The target was the Par3/HAL N-terminal domain-containing protein from Oomycota.

Target sequence: MDKAKAGPREDNMKIMVHVLDKTIVVSCGTGSQRMQWLGHVGIARYDEEHLQGWLQLGKPAKITSSAGVPFQANDVICEVLQDKDHVYVEPTRQP

Starting nanobody sequence (numbered sequentially): EVQLVESGGGVVQPGGSLRLSCAASGFTYDDDVEYWYRQAAGIERELIATITFDGITGYVDSVKGRFTISRDNSENTMYLQMNSLRAEDTGLYYCARDDEDVWGSDYWGQGTLVTVSS

Structure prediction before any mutation:
Amino acid sequence: MDKAKAGPREDNMKIMVHVLDKTIVVSCGTGSQRMQWLGHVGIARYDEEHLQGWLQLGKPAKITSSAGVPFQANDVICEVLQDKDHVYVEPTRQP
Amino acid sequence: EVQLVESGGGVVQPGGSLRLSCAASGFTYDDDVEYWYRQAAGIERELIATITFDGITGYVDSVKGRFTISRDNSENTMYLQMNSLRAEDTGLYYCARDDEDVWGSDYWGQGTLVTVSS
Repeated sequence: MDKAKAGPREDNMKIMVHVLDKTIVVSCGTGSQRMQWLGHVGIARYDEEHLQGWLQLGKPAKITSSAGVPFQANDVICEVLQDKDHVYVEPTRQP
Repeated sequence: EVQLVESGGGVVQPGGSLRLSCAASGFTYDDDVEYWYRQAAGIERELIATITFDGITGYVDSVKGRFTISRDNSENTMYLQMNSLRAEDTGLYYCARDDEDVWGSDYWGQGTLVTVSS
């Protein structure tokens, strides 16, 4: 029987996703998703009421850290980010 | 190598229904975003529906309420259920999936033709 898992980010990792003038808090669970997915969720939720932000903004073209360092599209969230980290999404389209 | 294969296109009457399928293979990750596009003659290819791995869907207004995107992760297949079809829906329908490695780039299928005519 495995030991019970412990740690602050095990099943409730959250990332602060900046899309233009908004910050969207995305629940990532264990963070096994890729950075590209995170960008899509942030863009979709830019439209808070209908989750259709891609209509205005398109797709993620780049995600950077708070220090301006770009992530790769296939980076795994939990391998490159920690709980409550901030990322900045550049969409392919502007409003 | 990632491959996407559409099927299910055909000729239907206005008001009819079709279900398009997009079988995907060769990808490493299952958390990619998938898309349906369409292209009518003389018009640029337009994104019409999206779906994330966890089921967030999006639609352009012209198809909202009539089309439903879905995916079956166990079969690696995405679907587009098209109801209440109109002549304006005629076109070549493509599925697409994010490139696993390159921002903003997609893998594309070959397209399946939908013709809505009386």

All structures and outcomes below were computed predictions, not experimental measurements.

## Variant 1: F53P

In silico, F53P in CDR2 left binding about the same, and the starting design remained the parent. Binder Phe53 had no consistent target contact. Proline rested against target Trp37, but binder Asp31 lost its hydrogen bond to the target Arg34 backbone, possibly offsetting that gain.

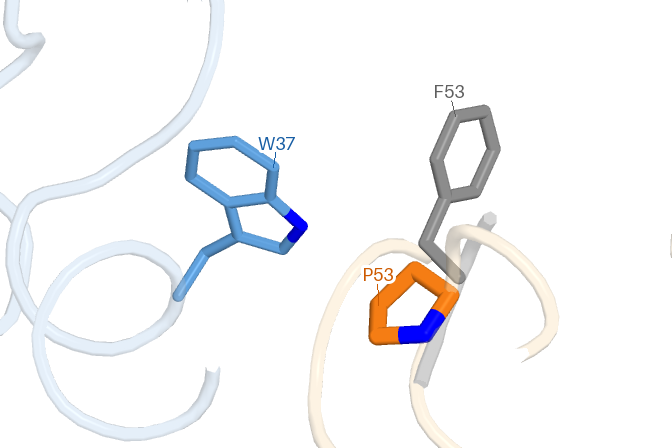
F53P beside target Trp37, with the old side chain gray, the new one orange and the target blue. Dashes in these pictures mark polar contacts in a single prediction; a bond that most other predictions lack is treated as absent in the text.

## Variant 2: G58A

With G58A in CDR2, predicted binding stayed where it was, and the parent was kept. Binder Gly58 only grazed target Gln52 and Trp54. The added methyl group packed against both, without evident benefit.

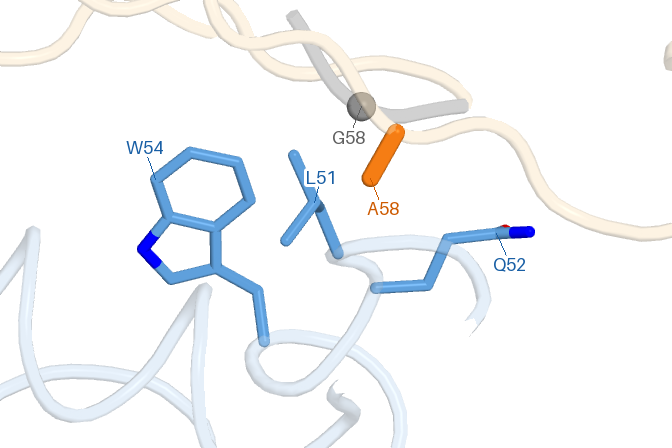
G58A with target Leu51, Gln52 and Trp54.

## Variant 3: G104P

In the model, G104P in CDR3 left the nanobody far worse at binding and was discarded. Binder Gly104 had lightly contacted target Gln36, Lys59 and Pro60. The variant could not be placed reliably, but proline may have prevented a loop conformation open to glycine.

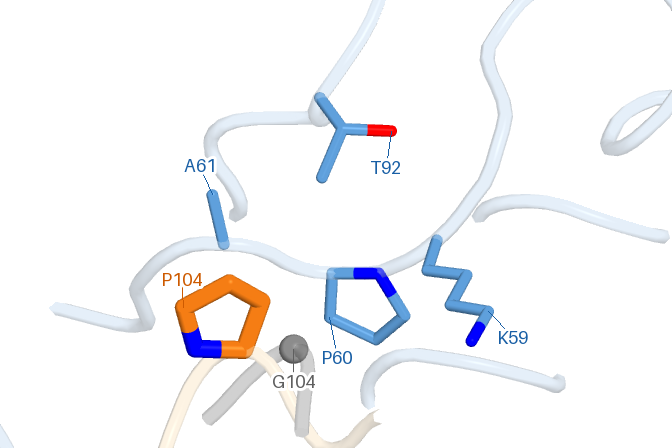
G104P with target Lys59, Pro60, Ala61 and Thr92.

## Variant 4: D98Q

D98Q in CDR3 hurt predicted binding and was not kept. Binder Asp98 had packed against target Gln36 and His40 and hydrogen-bonded to the latter. The variant's binding geometry was uncertain; glutamine's extra length or missing charge may have been responsible.

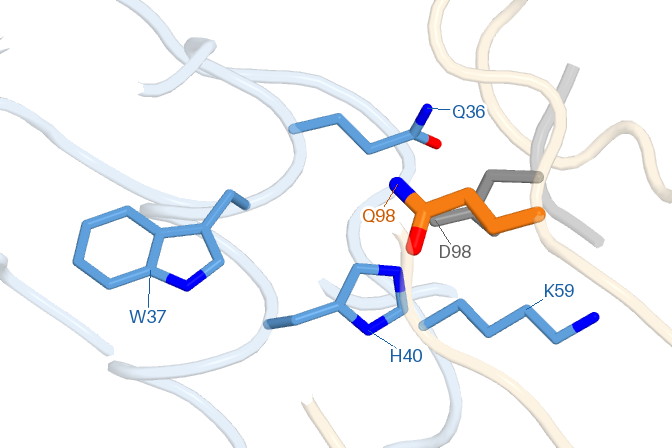
D98Q with target Gln36, Trp37, His40 and Lys59.

## Variant 5: G104W

G104W was predicted to give a looser binder than the parent and was dropped. No dependable structure showed what replaced glycine's light contacts with target Gln36, Lys59 and Pro60. Together with G104P, this suggested that the position needed glycine's small size or backbone freedom.

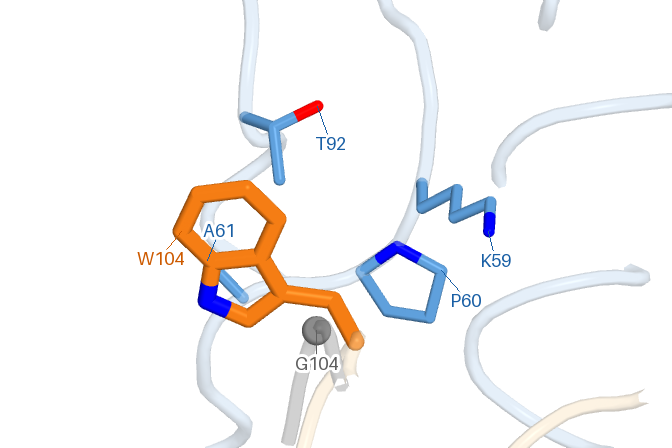
G104W with target Lys59, Pro60, Ala61 and Thr92.

## Variant 6: Y29T

The Y29T variant's estimated affinity was close to that of the parent, which was retained. Tyrosine and threonine at this CDR1 position both lay against target Arg34, so the aromatic ring appeared dispensable.

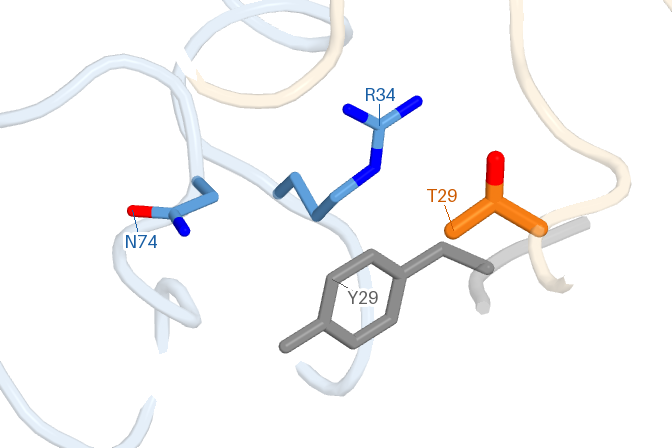
Y29T with target Arg34 and Asn74.

## Variant 7: D98K

Checked in silico, D98K was a large downgrade and was rejected. Its contacts could not be assigned with confidence. Like glutamine, lysine removed the short carboxylate that had hydrogen-bonded to target His40, and a positive charge near target Lys59 may explain the heavier penalty.

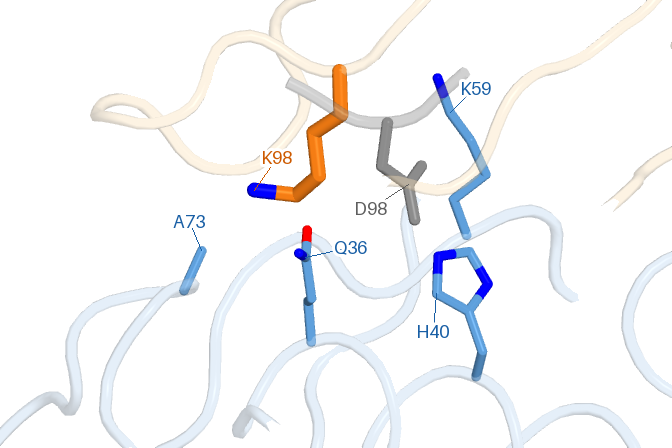
D98K with target Gln36, His40, Lys59 and Ala73.

## Variant 8: D31E

For D31E in CDR1, computed binding was essentially unchanged, and the parent stood. Binder Asp31 had packed against target Arg34, formed a salt bridge with it and hydrogen-bonded to its backbone. The longer glutamate kept only the hydrogen bond but reached target Gln33, perhaps in compensation.

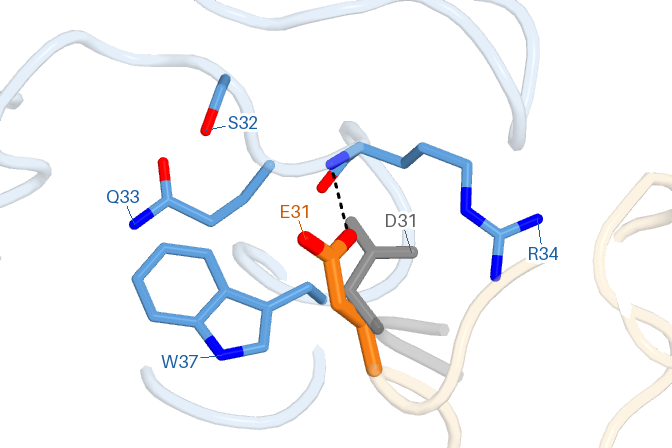
D31E with target Ser32, Gln33, Arg34 and Trp37.

## Variant 9: Y59I

In the model, Y59I in CDR2 left binding no better or worse and was not adopted. Both residues made a backbone hydrogen bond to target Gln52, which plausibly depended little on the side chain. Binder Asp54 gained a hydrogen bond to target Trp37, and binder Ile56 met target Val41, with no net advantage.

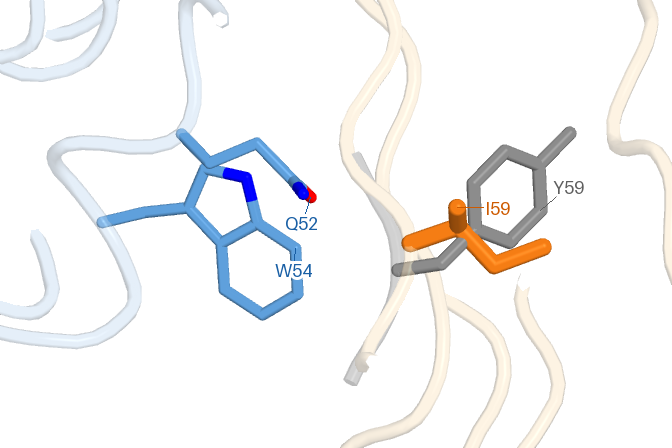
Y59I with target Gln52 and Trp54.

## Variant 10: E100P

E100P in CDR3 helped predicted binding, and this variant became the parent. Binder Glu100 had only brushed target Gln36, Ala73 and Asn74, whereas Pro100 formed a backbone-to-backbone hydrogen bond with Asn74. Proline restricts the main chain and may have held the loop in a shape suited to that bond.

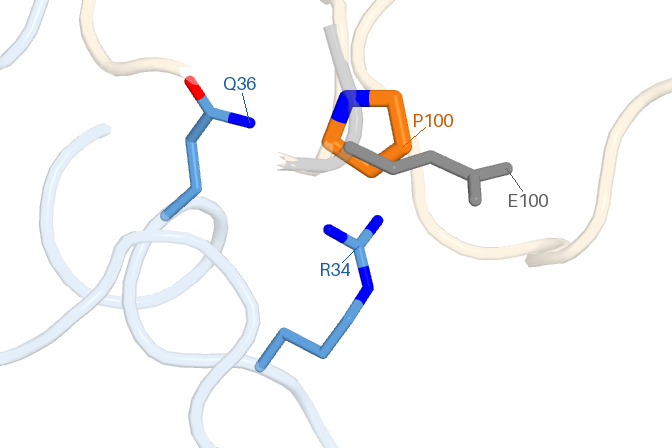
E100P with target Arg34 and Gln36.

## Variant 11: F53P

On the E100P parent, F53P was predicted to give a tighter binder and was carried forward. Here binder Phe53 had packed against target Gln33 and Trp37, while proline made no persistent contact, so the contacts did not explain the gain. Its earlier neutral result suggested a dependence on the rest of the binder.

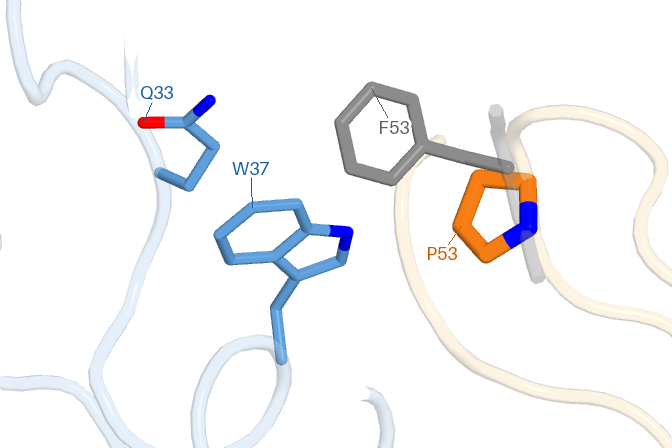
F53P with target Gln33 and Trp37.

## Variant 12: D101K

The D101K variant's estimated affinity was lower than that of the E100P/F53P parent, which was kept. Binder Asp101 in CDR3 had hydrogen-bonded to target Asn74. Lysine, whose charged side chain cannot accept a hydrogen bond, only skimmed target Ala73 and Asn74.

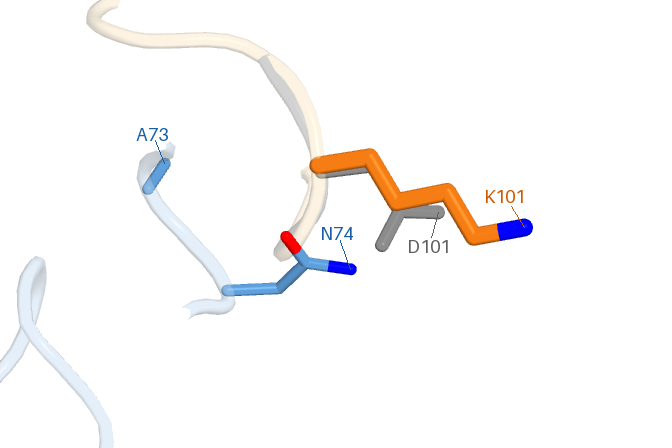
D101K with target Ala73 and Asn74.

## Variant 13: V33A

In silico, V33A in CDR1 was an upgrade, making E100P/F53P/V33A the parent. Like valine, alanine packed against target His40. Binder Pro53 now also met His40, and binder Asp54 gained packing with target Val41 and a salt bridge to target Arg45. Binder Tyr35 lost its hydrogen bond to His40 and its packing with target Lys59, and binder Pro100 lost its backbone bond to target Asn74. The smaller side chain may have let CDR2 settle closer to the target helix.

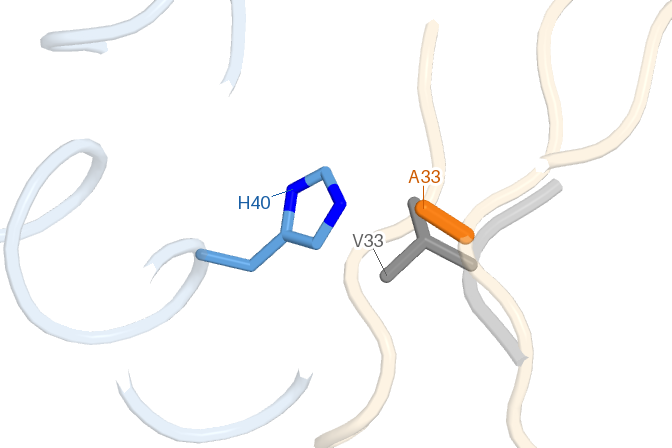
V33A with target His40.

## Variant 14: D101G

With D101G, predicted binding worsened, and the substitution was set aside. Glycine lacked aspartate's hydrogen bond to target Asn74 and made only marginal contact with target Gln36, Ala73 and Asn74. Both replacements of binder Asp101 removed this bond, making its loss a plausible shared cause.

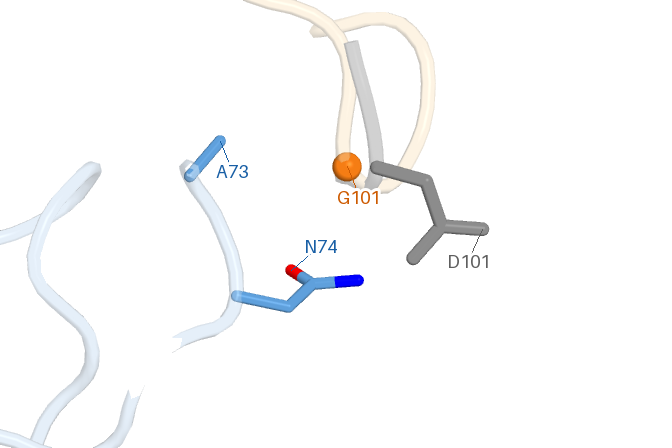
D101G with target Ala73 and Asn74.

## Variant 15: Y35D

In the model, Y35D in CDR1 left the nanobody worse at binding and was not retained. Binder Tyr35 had only slight contact with target His40 and Lys59 in this parent, while aspartate formed a salt bridge with Lys59. The contacts did not account for the decline; the ring may have supported the binder's own loops.

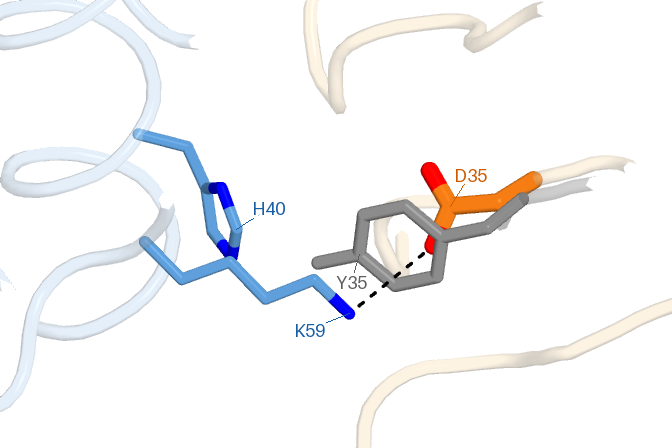
Y35D with target His40 and Lys59.

## Variant 16: G58A

On the triply substituted parent, G58A hurt predicted binding and was discarded. As in its earlier, neutral test, alanine turned glancing contacts with target Gln52 and Trp54 into packing, so these contacts did not explain the different result.

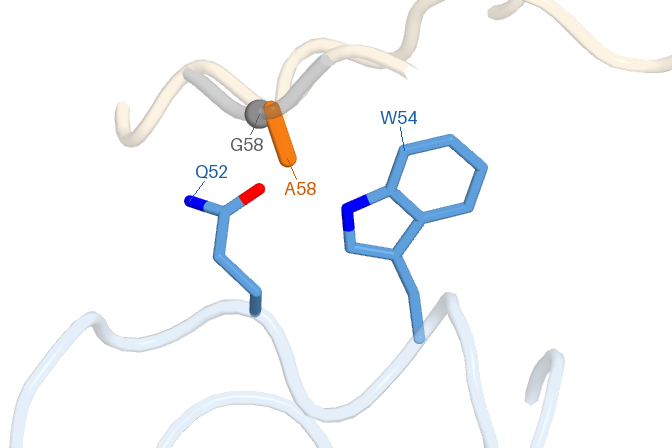
G58A with target Gln52 and Trp54.

## Variant 17: W103F

W103F in CDR3 was predicted to make binding neither tighter nor looser, and the parent was kept. Both rings nestled among target Met35, Gln36, Pro60, Ala61, Lys62, Ile63, Gln72 and Ala73. Phenylalanine, lacking the indole NH, lost the hydrogen bond to the target Phe71 backbone, and binder Asp54 lost its contacts with target Val41 and Arg45. New backbone hydrogen bonds, from binder Gly104 to target Pro60 and binder Ser105 to target Lys59, may have compensated.

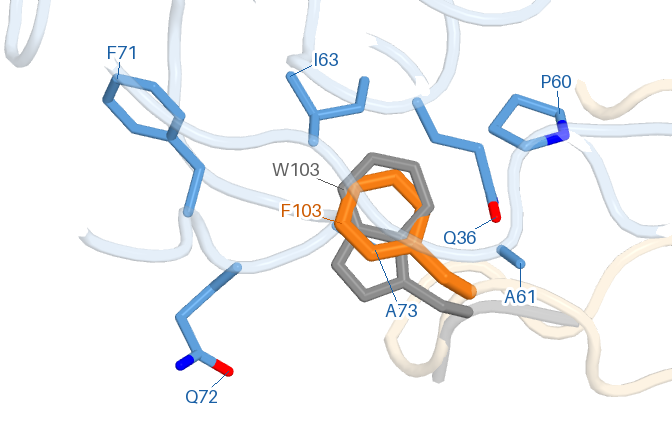
W103F with target Gln36, Pro60, Ala61, Ile63, Phe71, Gln72 and Ala73.

## Final design and target preferences

The best design overall carried V33A/F53P/E100P. It was predicted to bind far better than the start, with moderate confidence in the modelled interface.

Final sequence: EVQLVESGGGVVQPGGSLRLSCAASGFTYDDDAEYWYRQAAGIERELIATITPDGITGYVDSVKGRFTISRDNSENTMYLQMNSLRAEDTGLYYCARDDPDVWGSDYWGQGTLVTVSS

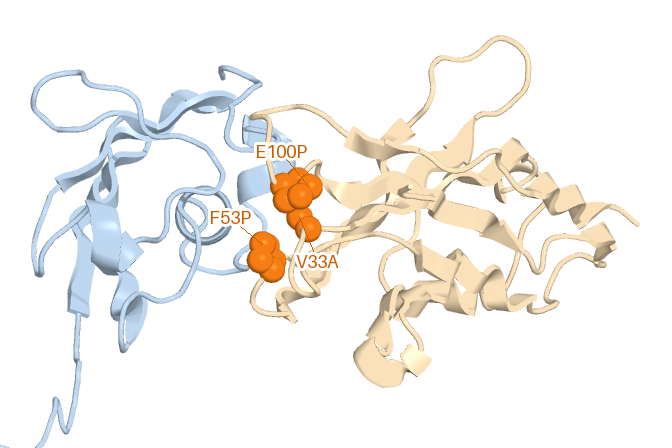
The final complex, with the target pale blue, the binder pale orange and the side chains changed by V33A/F53P/E100P as orange spheres.

In CDR3, the predictions favored an aromatic residue at binder position 103, where tryptophan and phenylalanine served comparably, with proline at 100 and glycine at 104. They also favored short acidic side chains: binder Asp98 by target His40 and Lys59, and binder Asp101 by target Asn74. Beside the target helix bearing Trp37 and His40, compact binder Ala33 and Pro53 were preferred once Pro100 was present.

The modelled interface also rested on salt bridges from binder Asp31 and Asp32 to target Arg34, binder Asp54 to target Arg45, and binder Asp106 to target Lys59. Binder Leu47, Thr50 and Val60, which were never varied, covered target Trp54. Binder positions 29, 31 and 59 each tolerated the one substitution tried.

The predictions argued most strongly against G104P and D98K, and also against G104W, D98Q, D101K, D101G, Y35D and, in the final background, G58A. Those last two showed that an added salt bridge or closer packing did not by itself ensure better predicted binding.